The target was a DUF7226 domain-containing protein from Nostocales.

Target sequence: MFFCLFPLFQQTLNTKEINFKLSDESTDFLKKRHKIKILYFIRKILQCQVFYKTFESTLSNGEIPDKNEIIKIILSCNSKLNHKTADRRSSTVRRWIAWILSMISDE

Starting nanobody, numbered sequentially along the chain: QVQLVESGGGSVQAGGSLRLSCAASGSISKFFNIGWYRQAPGKQRELVAAIIVRVNLRYADFVKGRFTISRDNAKNTVYLQMNSLKPEDTAVYYCKASRYSRDTGYEELPYWGQGTQVTVSS

The predicted pose of the binder on its target:
């Protein structure tokens, strides 16, 4: 899945573990370092064309595209994928975009 | 839960102006989008204007520069200044905000106000 994001996927898992361990601490320095890492990870995700196009559409329209529109984006970036695979990946794309929106709105 | 309360609706003559306000019970900076929709009788709700990620402004094509959306973070309020009103602007205007959060599995969590009536007579 999302061959261009495999290394970033591993970073995401590590980031979530750090968040869990630090959730009880009220330290501005640690929270600031964590947010910088999250923003860097978001920038890396958006280097992938599928996520970039989906995110751009989201900002333009004020809502995440529906499943069929995300499938069209996926196939435009890799026309060799069959529809069933694009369908499965569309849910992951939507979930990552929603996560990005939650992170950048949390200020 | 966040509550959105609209105000500023009413009746005006064509060419007139109104300013709608949407007061939120919490910080509006948490929302991915916040803005205004309208619904005339027998029609679907349609976007009027929205602030996306605190900075992007989006207007429907029918606005044509007549309306301006703005916000006051200190008052947790979003405004819609409506100028050069036309009878076709007659509708119930709704404030809508959305956010995504871990608590909902990162699904959209929309909030709607109760709506305020705008009536423009010729």
């Amino acid at each position: 899945m999302f061959f261009c994001l495999f290394p970033l996927f591993q970073q995401t898992l590590n980031t979530k573990e750090i968040n869990f361990k630090l959730s009880d601490e009220s330290t501005d320095f640690l929270k600031k370092r964590h947010k910088i890492k999250i923003l860097y990870f978001i920038r890396k995700i958006l280097q992938c064309q599928v996520f970039y196009k989906t995110f751009e559409s989201t900002l333009s329209n004020g809502e995440i595209p529906d499943k069929n529109e995300i499938i069209k984006i996926i196939l435009s970036c890799n026309s060799k994928l069959n529809h069933k695979t694009a369908d499965r990946r569309s849910s992951t794309v939507r979930r990552w975009i929603a996560w990005i929106l939650s992170m950048i709105s949390d200020e | 839960q966040v509550q959105l309360v609209e105000s500023g609706g009413g009746s005006v003559q064509a060419g007139g102006s109104l300013r709608l306000s949407c007061a939120a019970s919490g910080s509006i900076s948490k929302f991915f989008n916040i803005g205004w929709y309208r619904q005339a009788p027998g029609k679907q709700r349609e976007l009027v204007a929205a602030i996306i990620v605190r900075v992007n402004l989006r207007y429907a094509d029918f606005v044509k520069g007549r309306f301006t959306i703005s916000r006051d973070n200190a008052k947790n309020t979003v405004y819609l200044q409506m100028n050069s009103l036309k009878p076709e602007d007659t509708a119930v205007y709704y404030c809508k905000a959305s956010r995504y959060s871990r608590d909902t599995g990162y699904e959209e969590l929309p909030y709607w106000g109760q709506g305020t009536q705008v009536t423009v007579s010729s």

All structures and binding outcomes here were predicted computationally, and none was measured.

## Step 1: I52Q

Our model estimated that I52Q diminished binding. Ile52, in the nanobody's CDR2, had rested against the target's Leu59 and Gly62, whereas the glutamine variant could not be placed reliably. A polar amide was probably a poor partner for that leucine. The starting design remained the running best.

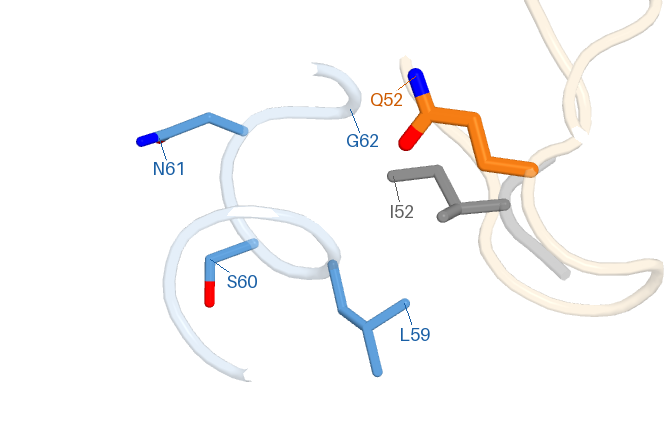
I52Q beside target Leu59 to Gly62, with the old side chain gray, the new one orange and target residues blue. These views use one predicted model apiece and draw its polar contacts as dashes; some don't hold up in repeat predictions, and the text doesn't count them.

## Step 2: V53I

The V53I replacement was predicted to leave affinity about the same. Val53 in CDR2 had touched the target's Ile104, and isoleucine kept that contact while also reaching Leu59. The extra nonpolar carbon fitted but brought no clear benefit, so valine stayed.

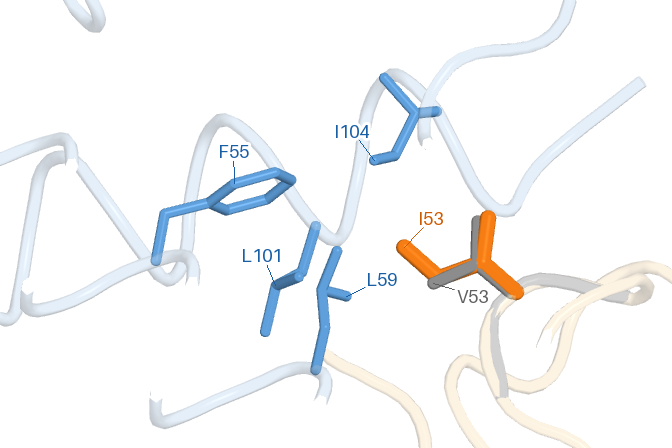
V53I near target Leu59 and Ile104, with the old binder laid onto the new pose.

## Step 3: F32L+R58L+S101T

In the F32L+R58L+S101T variant, predicted recognition of the target was poorer than in the running best. Phe32 in CDR1 had lain against the target's Thr58, Gly62 and Leu101. Arg58 in CDR2 had hydrogen-bonded to the backbone of target Asn61, and Ser101 in CDR3 had only grazed target Ser102.

The variant had no dependable binding position and was dropped. Losing the aromatic ring or the hydrogen bond could have mattered, but the effects could not be separated.

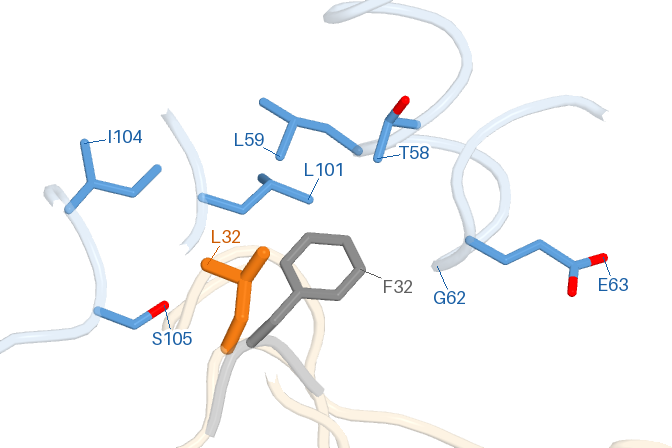
F32L near target Thr58, Gly62 and Leu101, with the variant laid onto the earlier design's pose.

## Step 4: I52F

The I52F variant was expected to bind worse than the running best. Phenylalanine preserved the nonpolar character of the nanobody's Ile52, yet the model no longer settled on a complex. The site beside target Leu59 and Gly62 seemed to need a compact shape as well as hydrophobicity. Isoleucine was retained.

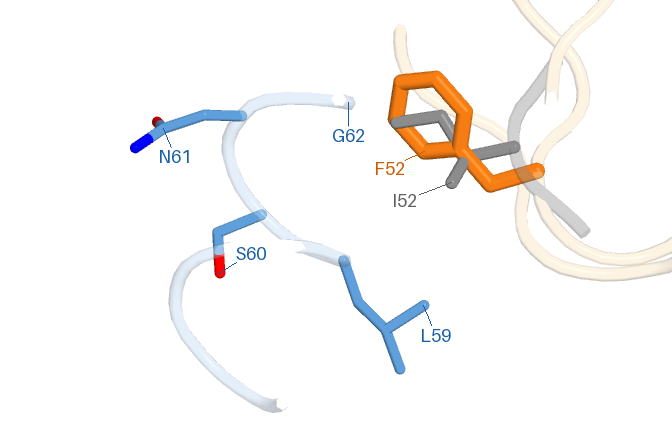
I52F beside target Leu59, Ser60, Asn61 and Gly62.

## Step 5: N56F+G105L

Against N56F+G105L, the running best was predicted to remain the better binder. Asn56 in CDR2 and Gly105 in CDR3 had only brushed the target's Leu59 and Arg95, respectively. With larger hydrophobic residues there, the docking became uncertain. Asparagine and glycine both accommodate tight turns, so either replacement might have strained its loop. Neither was kept.

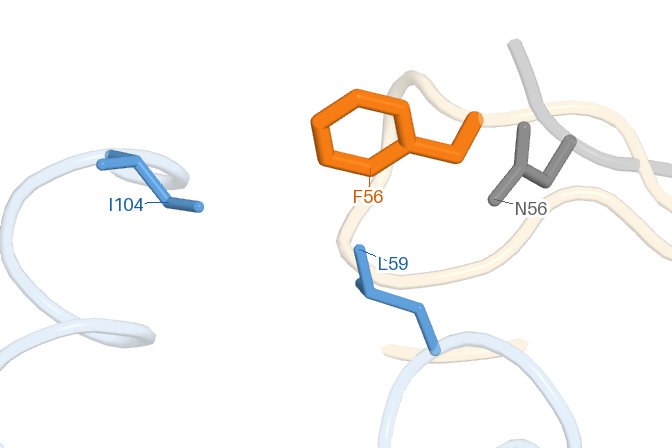
N56F near target Leu59 and Ile104.

## Step 6: Y100V+P110H

Our model estimated that Y100V+P110H boosted binding. Both positions lay in CDR3. Tyr100 had contacted the target's Ile64, Ala98, Leu101 and Ser102, and valine gave up Ile64 while holding the rest. Pro110 had made no lasting contact, whereas histidine just reached target Glu63.

Elsewhere, the nanobody's Arg102 met target Ser102, and its Phe32 traded target Thr58 and Gly62 for Glu63. A smaller residue at 100 may have seated better on the helix, though neither replacement was tested alone. The pair became part of the running best.

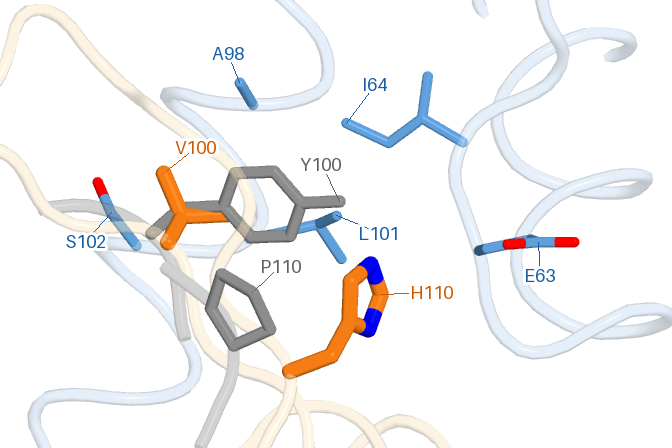
Y100V+P110H near target Glu63, Ile64, Ala98, Leu101 and Ser102.

## Step 7: N33H

The N33H replacement raised the predicted affinity. Asn33 in CDR1 had hydrogen-bonded to the backbone of target Gly62. Histidine lost that bond but lay against both Asn61 and Gly62.

The nanobody's Ser98 now bonded to the Gly62 backbone instead, and its Phe32 returned to target Thr58 and Gly62. The gain plausibly came from covering this loop more fully while keeping its backbone paired. His33 was carried forward.

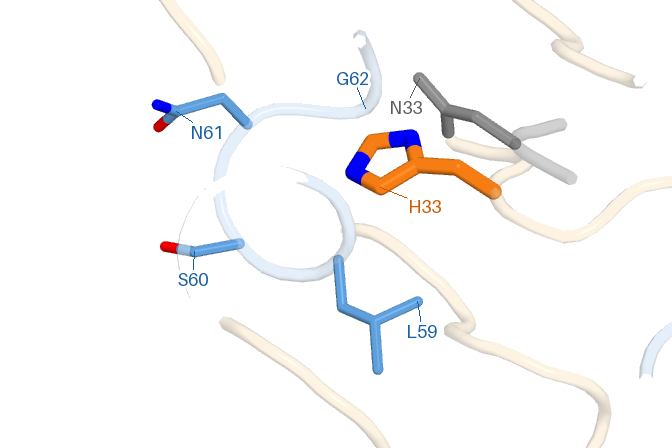
N33H beside target Leu59, Ser60, Asn61 and Gly62.

## Step 8: S98Y

In the S98Y variant, modelled recognition was far poorer than in the running best. Tyrosine at this CDR3 position leaned on target Glu63 but gave up serine's hydrogen bond to Gly62. The nanobody's Glu108 also lost its contact with target Glu63 and its bond to the Ile64 backbone.

With His33 making no hydrogen bond to Gly62 either, that backbone was probably left without a good partner. Ser98 stayed.

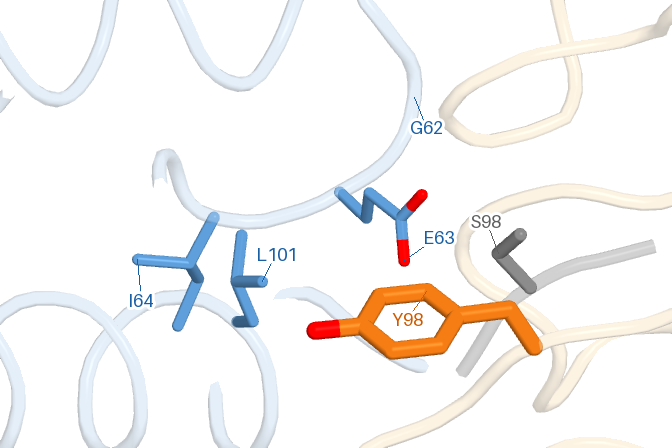
S98Y near target Gly62, Glu63, Ile64 and Leu101.

## Step 9: F32D+Y106I

The F32D+Y106I variant was expected to bind far worse, and it yielded no trustworthy complex. Aspartate put a charge where the nanobody's Phe32 had covered target Thr58, Gly62 and Leu101. Isoleucine removed the CDR3 tyrosine ring that had rested on target Trp99 and Ser102. Burying a carboxylate is costly, but either change could have caused the drop, and both were discarded.

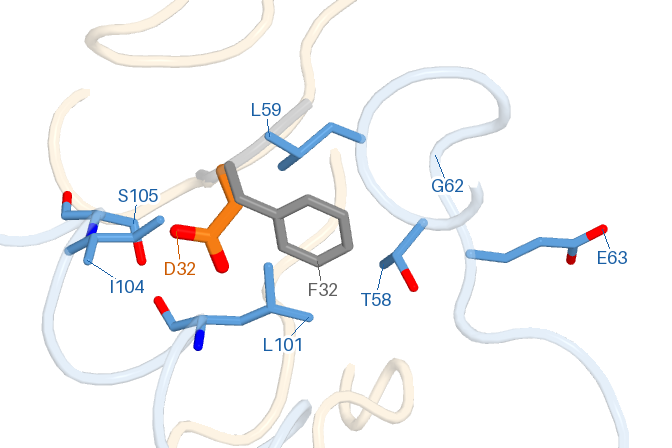
F32D near target Thr58, Gly62 and Leu101, with the variant laid onto the earlier design's pose.

## Step 10: R58N+R102P

Compared with R58N+R102P, the running best was predicted to be much the better binder. The nanobody's Arg58, by then hydrogen-bonded to the backbone of target Ser60, became an asparagine that scarcely reached it. Proline at 102 lost arginine's contact with target Ser102.

The nanobody's Tyr106 also left target Trp99 and Ser102 for Arg95, and its Glu108 came near the like-charged target Glu63. Proline may have reshaped CDR3, although its effect was not isolated. Both arginines were retained.

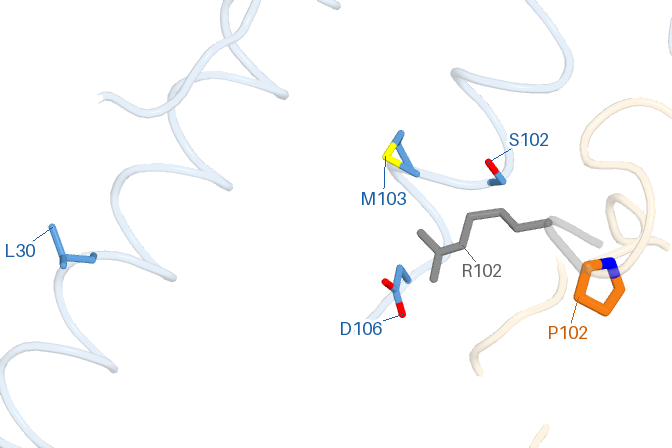
R102P near target Ser102, Met103 and Asp106.

## Step 11: S98R

Our model estimated that S98R sharply diminished binding. Arginine exchanged serine's bond to target Gly62 for a salt bridge with Glu63. The nanobody's His33 picked up a bond to the Gly62 backbone, but its Phe32 lost target Thr58 and Gly62.

Neither new polar contact rescued the variant, which suggested that a long side chain next to His33 disturbed the fit around this loop. The replacement was rejected.

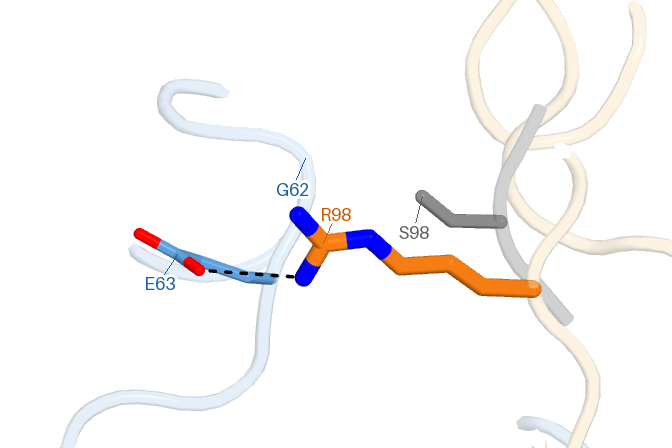
S98R near target Gly62 and Glu63.

## Step 12: I52V

The I52V replacement left predicted affinity essentially unchanged. Valine touched target Leu59 as isoleucine had, while the nanobody's Arg58 moved from target Ser60 to a salt bridge with Glu56. Alongside the glutamine and phenylalanine results, this pointed to a preference for compact aliphatic residues at 52. With no gain, Ile52 stayed.

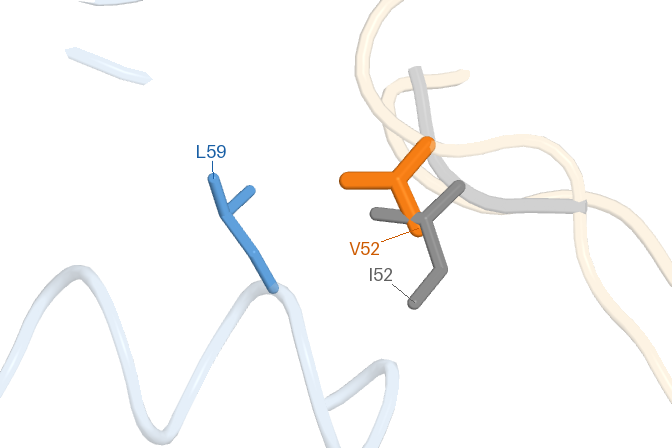
I52V beside target Leu59.

## Step 13: F32I

In the F32I variant, computed recognition was far poorer than in the running best, and no reliable binding mode emerged. This was the first change to the nanobody's Phe32 made alone. Isoleucine was still hydrophobic, so the flat ring's reach across target Thr58, Gly62 and Leu101 probably mattered. That also fitted the earlier variants carrying leucine or aspartate here. Phe32 was kept.

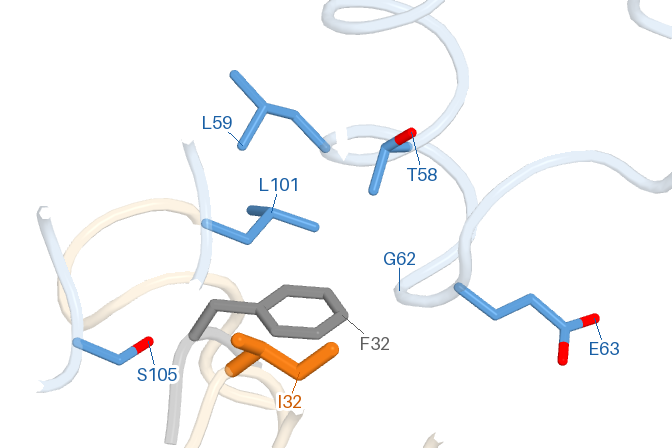
F32I near target Thr58, Gly62 and Leu101.

## Step 14: R102W

The R102W variant was expected to bind worse. The nanobody's Arg102 had lain against target Ser102, which tryptophan only skimmed. A flexible, positive side chain probably suited this polar helix end, close to target Asp106, better than a rigid ring did. Arginine remained.

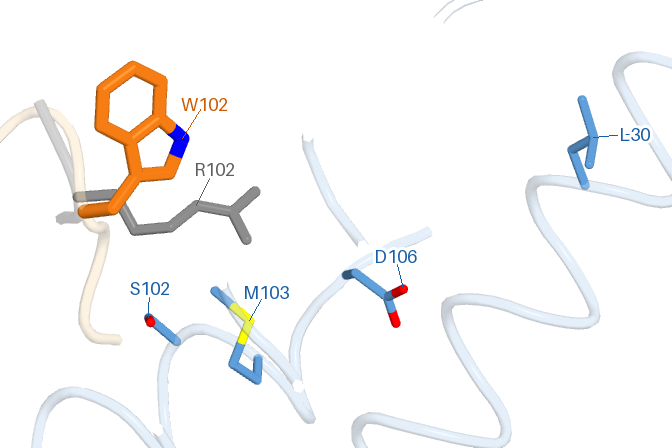
R102W near target Ser102, Met103 and Asp106.

## Step 15: H33S+V53L+S98Y

With H33S+V53L+S98Y, the running best was predicted to be outperformed. In the nanobody, Ser33 gave up histidine's contact with target Asn61 but hydrogen-bonded to the Gly62 backbone, the role Ser98 had played. Tyr98 lay against target Glu63 and Leu101, and Leu53 kept valine's contact with Ile104. The nanobody's Lys96 also gained a salt bridge to target Glu63.

S98Y alone had been strongly unfavorable, so its surroundings evidently mattered. A small serine at 33 may have both satisfied Gly62 and made room for the ring to reach Leu101, though a contribution from Leu53 could not be excluded. All three were carried forward.

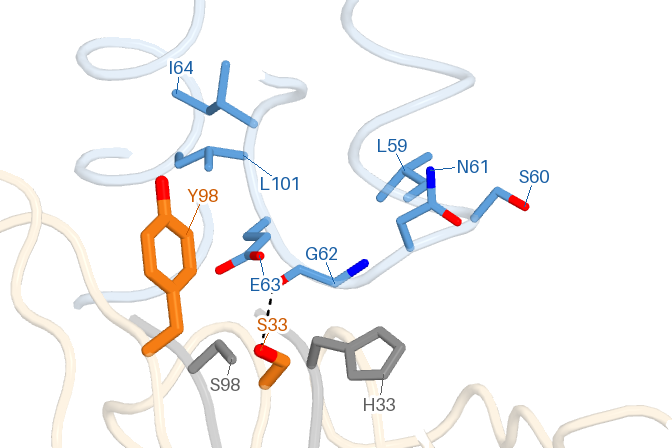
H33S and S98Y near target Leu59 to Ile64 and Leu101.

## Step 16: Y98T

Our model estimated that Y98T greatly diminished binding. Threonine lost tyrosine's contacts with target Glu63 and Leu101 and only grazed Gly62. The nanobody's Phe32 lost target Leu59, and its His110 lost a hydrogen bond to Glu63. Its Glu108 regained target Ile64, but that did not compensate. In this background the ring appeared to fill space that a small residue could not, so Tyr98 stayed.

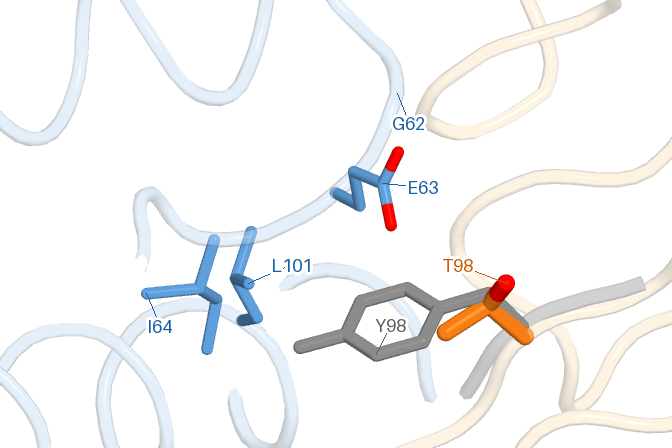
Y98T near target Gly62, Glu63, Ile64 and Leu101.

## What the predictions favored

The best design came from step 15 and differed from the start by N33S+V53L+S98Y+Y100V+P110H. It was predicted to bind far better than the starting nanobody, with a confidently modelled interface.

Final sequence: QVQLVESGGGSVQAGGSLRLSCAASGSISKFFSIGWYRQAPGKQRELVAAIILRVNLRYADFVKGRFTISRDNAKNTVYLQMNSLKPEDTAVYYCKAYRVSRDTGYEELHYWGQGTQVTVSS

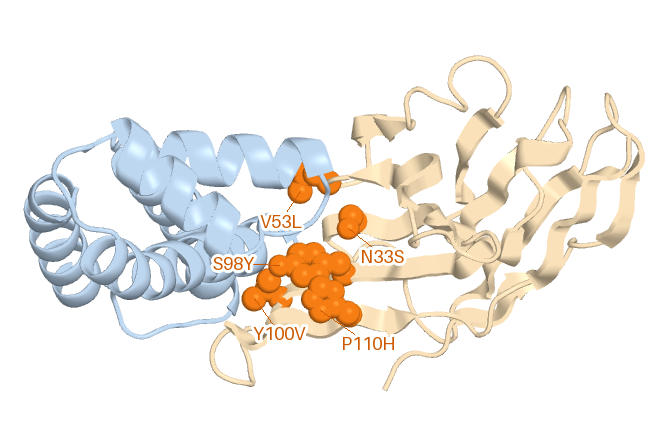
The whole final complex, with the target pale blue, the binder pale orange and the side chains that differ from the start as orange spheres.

The predictions favored nonpolar cover for the target's Leu59, Leu101 and Ile104. On the nanobody, that meant an aromatic ring at 32, isoleucine or valine at 52, and an aliphatic residue at 53. Val100 and Tyr106 extended the cover along the target helix from Ala98 to Ser102, although neither was tested alone.

The target's Gly62 backbone had a hydrogen-bond partner in each successive running best, and nanobody positions 33 and 98 appeared to work as a pair around it. His33 suited a small Ser98, while the best design combined Ser33 with Tyr98.

Polar residues completed the final interface. The nanobody's Arg58 bonded to target Ser60 and Asn61, its Lys96 and His110 to Glu63, its Arg102 to Asp106, and its Glu108 to Arg94.

The predictions argued against removing the ring at 32, putting a polar or aromatic residue at 52, or replacing Arg102 with tryptophan. They also disfavored a large residue at 98 beside His33, and shrinking Tyr98 once Ser33 was in place.